Substitutions in a minibinder against Peptidoglycan-binding domain 1 protein

The target was the fungal Peptidoglycan-binding domain 1 protein.

Target sequence: MKFTSAISALAFLTCVSASGTPLTQAQAQARLVPNGITASSSGGCTDRTVSTCTSYQGILSGTVDGVITLKNAAGLGSLVITGGTEVGHAGGTYSHANGYKVDVRHSTTLDNYIKSAFTKIANRGDGYPQWQAASGNIYCDEGSHWDITYY

Starting binder sequence: SFLELFMSPPELTEKDLDDIRDLLRKFQDEIRKYKARGGSDEKLKARLRRMRRNLYKQLQDAEHLIEKHGGNPEFLRQLREIRRELKKAIAAQ

Modelled complex:
């Protein structure tokens, strides 16, 4: 039994767990809903081409794994996603549209967990406070929700 | 395409920088429109806030990409220049 094999696997897992592969709406729901994670939107819909929907279509499996891990680590009974892959978000490589980001509703328990478990870093340039996990993932408090990036 | 199957890490490209610059130019154009209307158009004001947020998100993600996966040091210099121009445009608003 080889310590070297474990080190190699850990290095690979750290990289891969940040992104993964794109999922369909149904695949993401099948993972999220049994874990007590639901979507909410002003439009009451999941169509990614509509900015008032909350869509999982194309979300990366690493992002889904990350939000499930967050919900469980914070000791939450439930967690609400308010933004996914739908149009209307900021662009770029690590965008909502590319499946790297989710918006998550505040709760006192979640907020306290993020602020205690992660490192406060410099505010984003537009003034919003944010915290960074050891993995590099960033939790930005945009006021109405957390904007979370799973890199 | 073989590398895509093995989930190659993303790299910051010249196109990524060009896209951010294009967004900055659009932001500067919207500021000029806002000022030309006396600084009272609430729809333009809201659009400017959304564009500013978009720019800062893209800049932060691009810098993180270089920090996590390495990259061209010239790209980091250009991102910092774009950030300075953004601050200047906001101050002129």

All structures and binding effects described here were predicted by computation, and none was measured.

The first mutant combined R52F and H64N in helix 3 of the binder. R52 had only grazed target D126, while H64 had rested against target G136 and Y151. Predicted affinity fell sharply, and the starting design remained the parent sequence. The mutant had no reliable pose. The smaller asparagine may have given up packing on target Y151, but the effects of the two substitutions could not be separated.

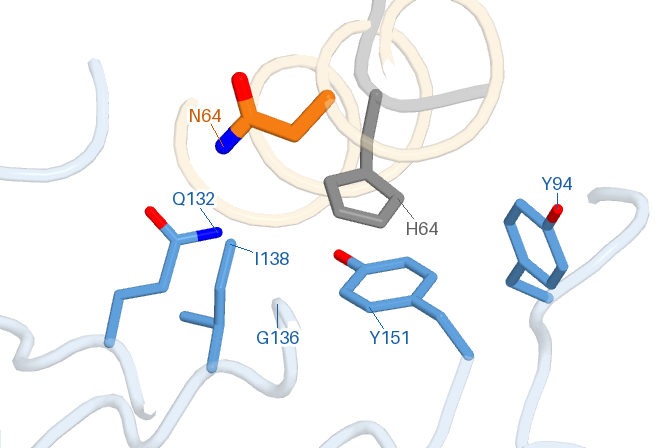
H64N overlaid on the parent pose near target G136 and Y151, with the old side chain gray, the new one orange and target residues blue. These views use one predicted model apiece and draw its polar contacts as dashes; some don't hold up in repeat predictions, and the text doesn't count them.

K57L replaced a helix 3 lysine that lay against target A90 and the like-charged R124 and formed salt bridges with target E142 and D147. The modelled interaction got much weaker. Leucine kept the packing but lost the salt bridges, and binder R53 paired with target D147 while letting go of target Y128. Packing alone was probably a poor fit among so many charged groups.

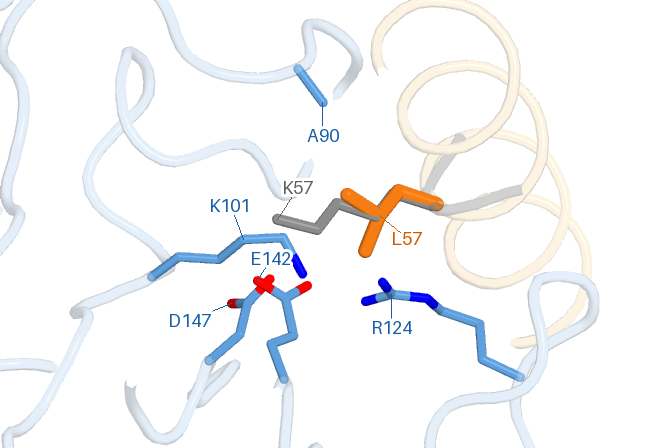
K57L with target A90, R124, E142 and D147.

The next mutant carried P10Q, at a loop proline that brushed target T93 and Y94, and Y56S, at a helix 3 tyrosine that lay over target G125 and D126. It ranked far worse than the parent sequence and could not be placed with confidence. Serine would cover much less surface than the aromatic ring, and losing proline might loosen the loop, so either could have been responsible.

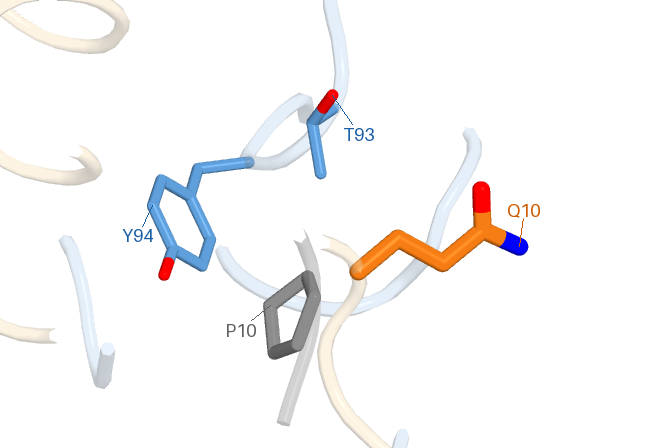
P10Q overlaid on the parent pose beside target T93 and Y94.

D61L changed a helix 3 aspartate that sat against target Y94 and Y151, formed a salt bridge with target K101 and hydrogen-bonded to Y151. This substitution alone was predicted to weaken binding greatly. No dependable pose emerged, but leucine can make neither polar interaction, which suggested that the carboxylate anchored the helix here.

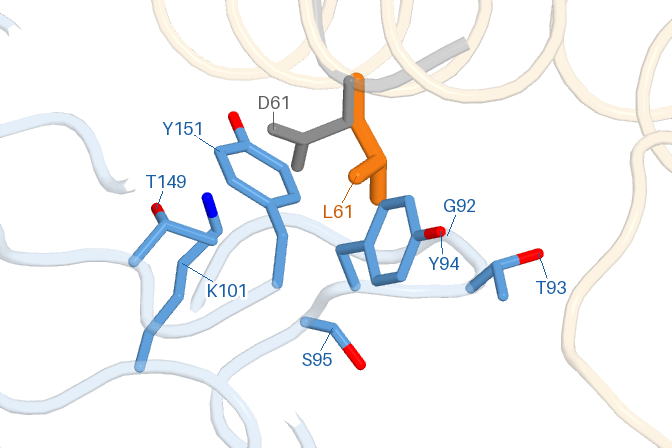
D61L overlaid on the parent pose near target Y94, K101 and Y151.

D61L was then paired with K57V, replacing both the aspartate that bridged to target K101 and the lysine that bridged to target E142 and D147. Predicted affinity was far lower, and the binding mode was uncertain. Since D61L had been enough to cause a large drop, the result said little about valine.

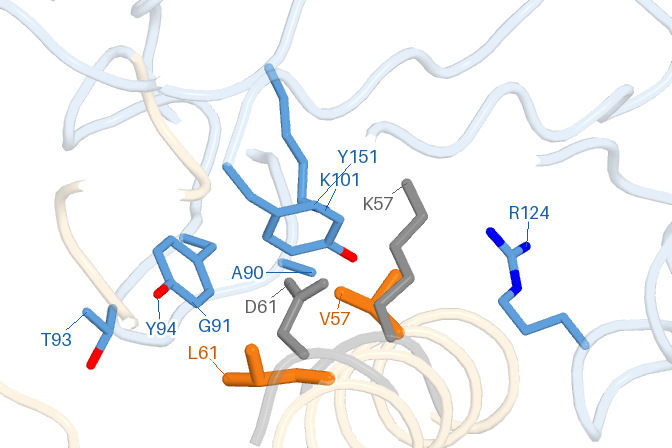
K57V and D61L overlaid on the parent pose near target A90, K101, R124 and Y151.

N54D and K57E came together in helix 3. N54 had touched target A90 and hydrogen-bonded to the backbone of target G91, and K57 had paired with target E142 and D147 close to the positive R124. Predicted affinity rose, and this mutant became the parent sequence. D54 kept the asparagine's contacts, while E57 kept the packing and formed a salt bridge with target R124, although it now lay near the two target acids. Binder Q60 gained packing on target R124, and binder R53 lost its packing on target Y128. This mixed patch apparently offered a partner to either charge, and pairing with R124 may have been the better trade, though N54D could also have contributed.

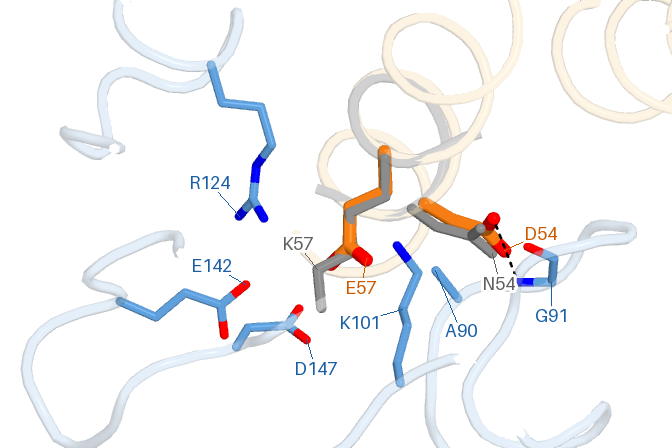
N54D and K57E with target A90, G91, R124, E142 and D147.

In the new parent sequence, D54N restored the asparagine beside target A90 and G91, and D61K reversed the charge of the residue that engaged target Y94, K101 and Y151. The mutant ranked far worse, with no trustworthy pose. A lysine facing target K101 would turn attraction into repulsion, the likelier cause, although the reversion was not tested alone.

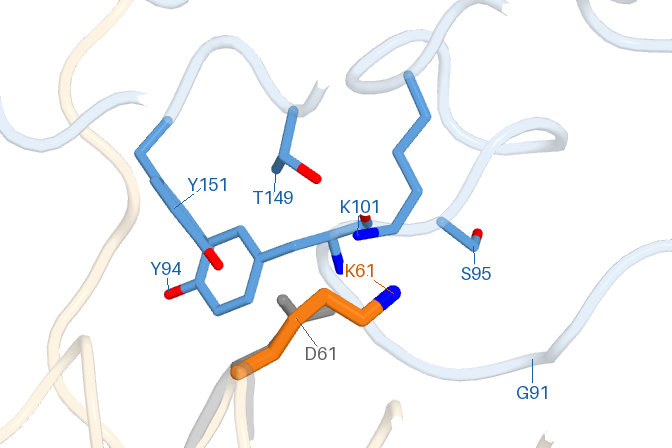
D61K overlaid on the parent pose near target Y94, K101 and Y151.

E57K and D61N replaced the acids that formed salt bridges with target R124 and K101, respectively. The pair was predicted to weaken binding greatly, and the new contacts could not be established. Asparagine is close to aspartate in shape, so the result was consistent with a need for negative charge at binder position 61, but the return to lysine at 57 may have added to the loss.

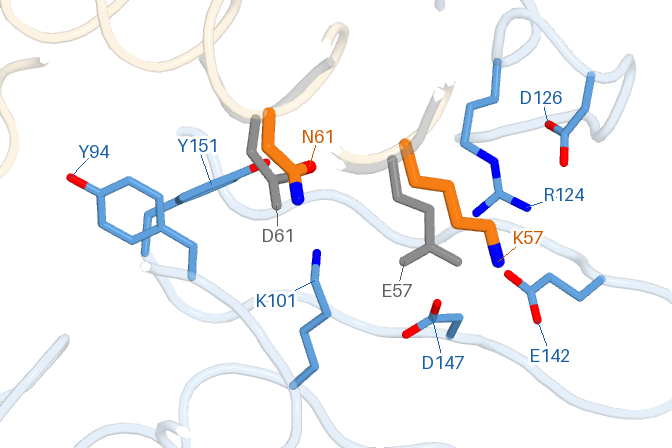
E57K and D61N overlaid on the parent pose near target K101, R124, E142 and Y151.

D19E lengthened an acidic side chain in binder helix 2 that had no lasting contact with the target. Predicted affinity was lower. E19 made no lasting contact either, and although binder R53 lost its hydrogen bond to target Y128, the contacts gave no clear explanation.

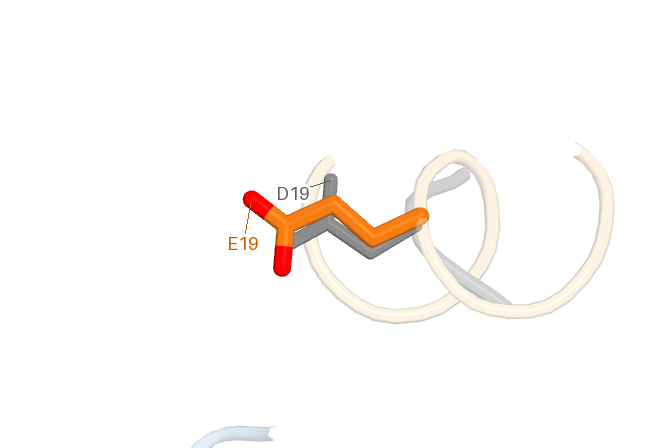
D19E, with no target residue close enough to be drawn.

Another mutant joined L3V, at a helix 1 leucine that leaned on target F12, with E57H, at the glutamate that touched target A90 and paired with target R124. The modelled interaction got far weaker, leaving no reliable pose. A mostly neutral histidine would be a poor salt-bridge partner, and the shorter valine might also have lost hydrophobic contact.

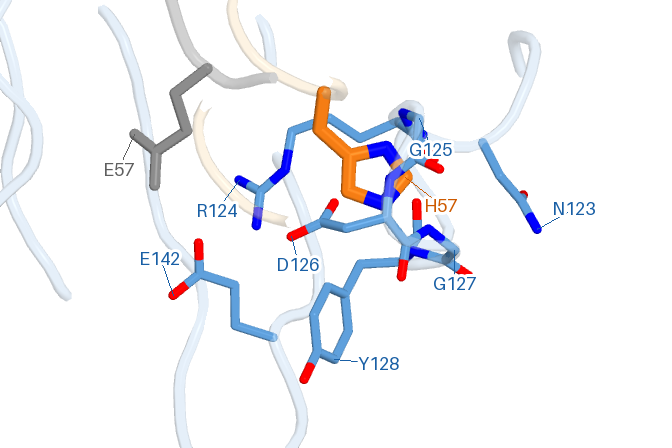
E57H overlaid on the parent pose near target R124, D126 and E142.

R49K and H64V were both in helix 3. R49 had no persistent target contact, whereas H64 in this parent sequence lay against target G136 and Y151 and hydrogen-bonded to target Q132 and the G136 backbone. The mutant ranked better, and both substitutions were carried forward. K49 stayed out of the interface, and V64 kept only the packing on target Y151. Binder R53 regained packing on target Y128, and binder Q60 met target I138. The histidine's hydrogen bonds thus seemed dispensable. A compact nonpolar side chain may have let the helix settle better, though a share for R49K could not be excluded.

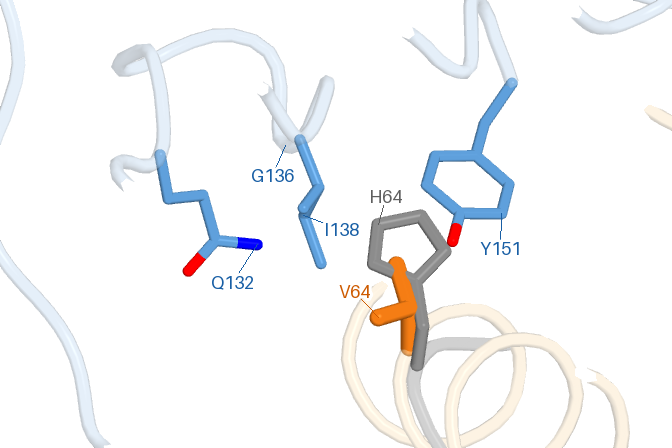
H64V with target Q132, G136, I138 and Y151.

P9Y altered a loop proline in faint contact with target A18, and the accompanying Q58H altered a helix 3 glutamine lying along target G91 and G92. Predicted affinity fell steeply, and the mutant could not be reliably positioned. A rigid ring may have fitted badly against the target's glycine loop, or the binder loop may have needed its proline.

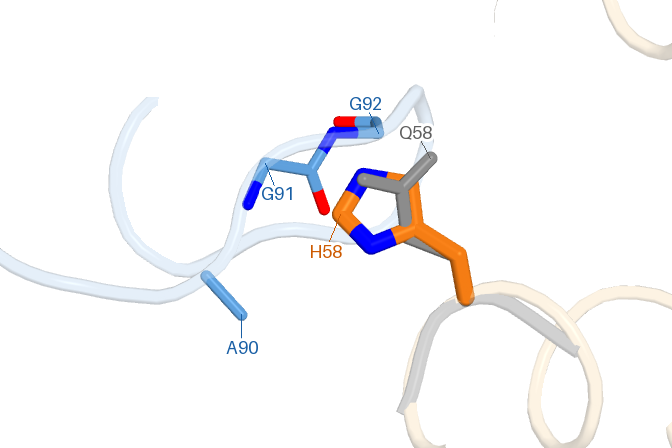
Q58H overlaid on the parent pose beside target A90, G91 and G92.

E57T and D61Y exchanged the acidic partners of target R124 and K101 for hydroxyl-bearing side chains. This mutant ranked far below the parent sequence and gave no dependable pose. Neither new residue could form a salt bridge, and the bulky tyrosine may also have crowded target Y94 and Y151.

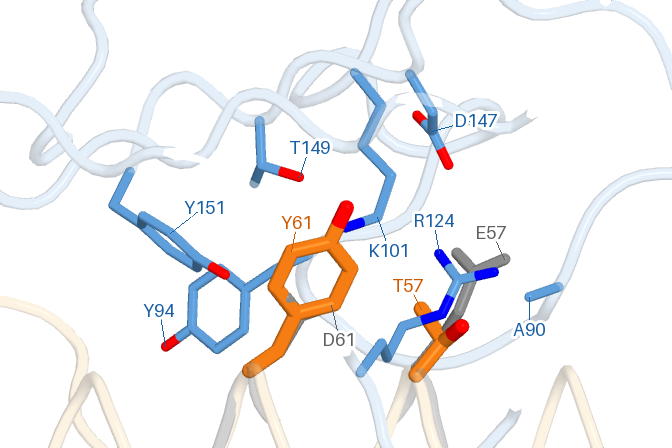
E57T and D61Y overlaid on the parent pose near target Y94, K101, R124 and Y151.

F6W was tried with R53H. F6, in helix 1, had skimmed target V16. R53, in helix 3, had formed salt bridges with target D126 and E142 and had packed and hydrogen-bonded with target Y128, close to the like-charged target R124. Predicted affinity was essentially unchanged, and the parent sequence was kept. W6 had no stable contact, and H53 traded the arginine's interactions for a hydrogen bond to target R124. Relief of repulsion may have offset the lost salt bridges.

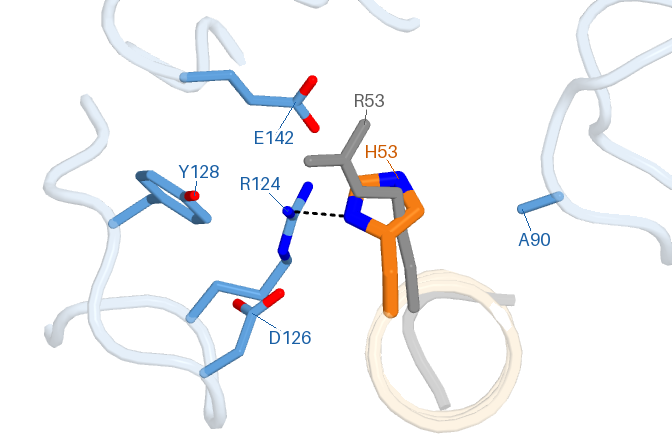
R53H with target R124, D126, Y128 and E142.

Q58M replaced the glutamine that rested on target G91 and G92. It was predicted to strengthen binding and was kept. The pose shifted, with M58 lying on target A90 and G91, binder E57 reaching target K101 and binder L65 meeting target T93. Binder R53 no longer lay close to target R124 and lost its salt bridge to target D126 and its hydrogen bond to target Y128. A flexible nonpolar chain probably suited the alanine and glycine surface better than an amide did.

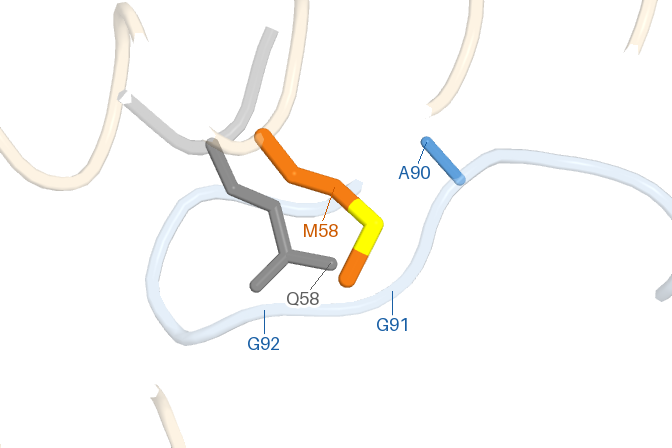
Q58M with target A90, G91 and G92.

The best design overall carried R49K, N54D, K57E, Q58M and H64V. It ranked far better than the starting design, and its interface was predicted with confidence.

Final binder sequence: SFLELFMSPPELTEKDLDDIRDLLRKFQDEIRKYKARGGSDEKLKARLKRMRRDLYEMLQDAEVLIEKHGGNPEFLRQLREIRRELKKAIAAQ

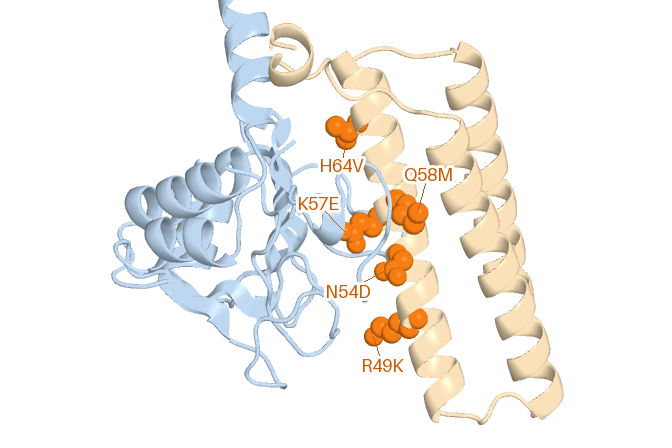
The final complex, with the target pale blue, the binder pale orange and side chains that differ from the start as orange spheres.

The predictions favored a binder that presented acidic and nonpolar side chains along helix 3. The clearest preference was for aspartate at binder position 61, pairing with target K101 and hydrogen-bonding to target Y151, and every mutant that replaced it ranked far worse. Binder position 57 appeared to need a charge, and its glutamate also paired with target K101 in the final pose. Methionine was favored at binder position 58, against target A90 and G91. Aspartate at 54 and valine at 64 suited target A90 and Y151, respectively, though each arrived with another substitution.

Around this core, binder Y56 covered target G125 and D126, binder Q60 hydrogen-bonded to target Q130, binder K68 lay on target Y151, and binder P10, L65 and H69 gathered around target Y94. Binder R53 seemed replaceable. The predictions argued against uncharged residues at binder position 57 and neutral or positive ones at 61. With less certainty, because the evidence came from paired substitutions, they also disfavored shrinking binder Y56, placing phenylalanine at 52, histidine at 58 or asparagine at 64, and removing the binder's loop prolines.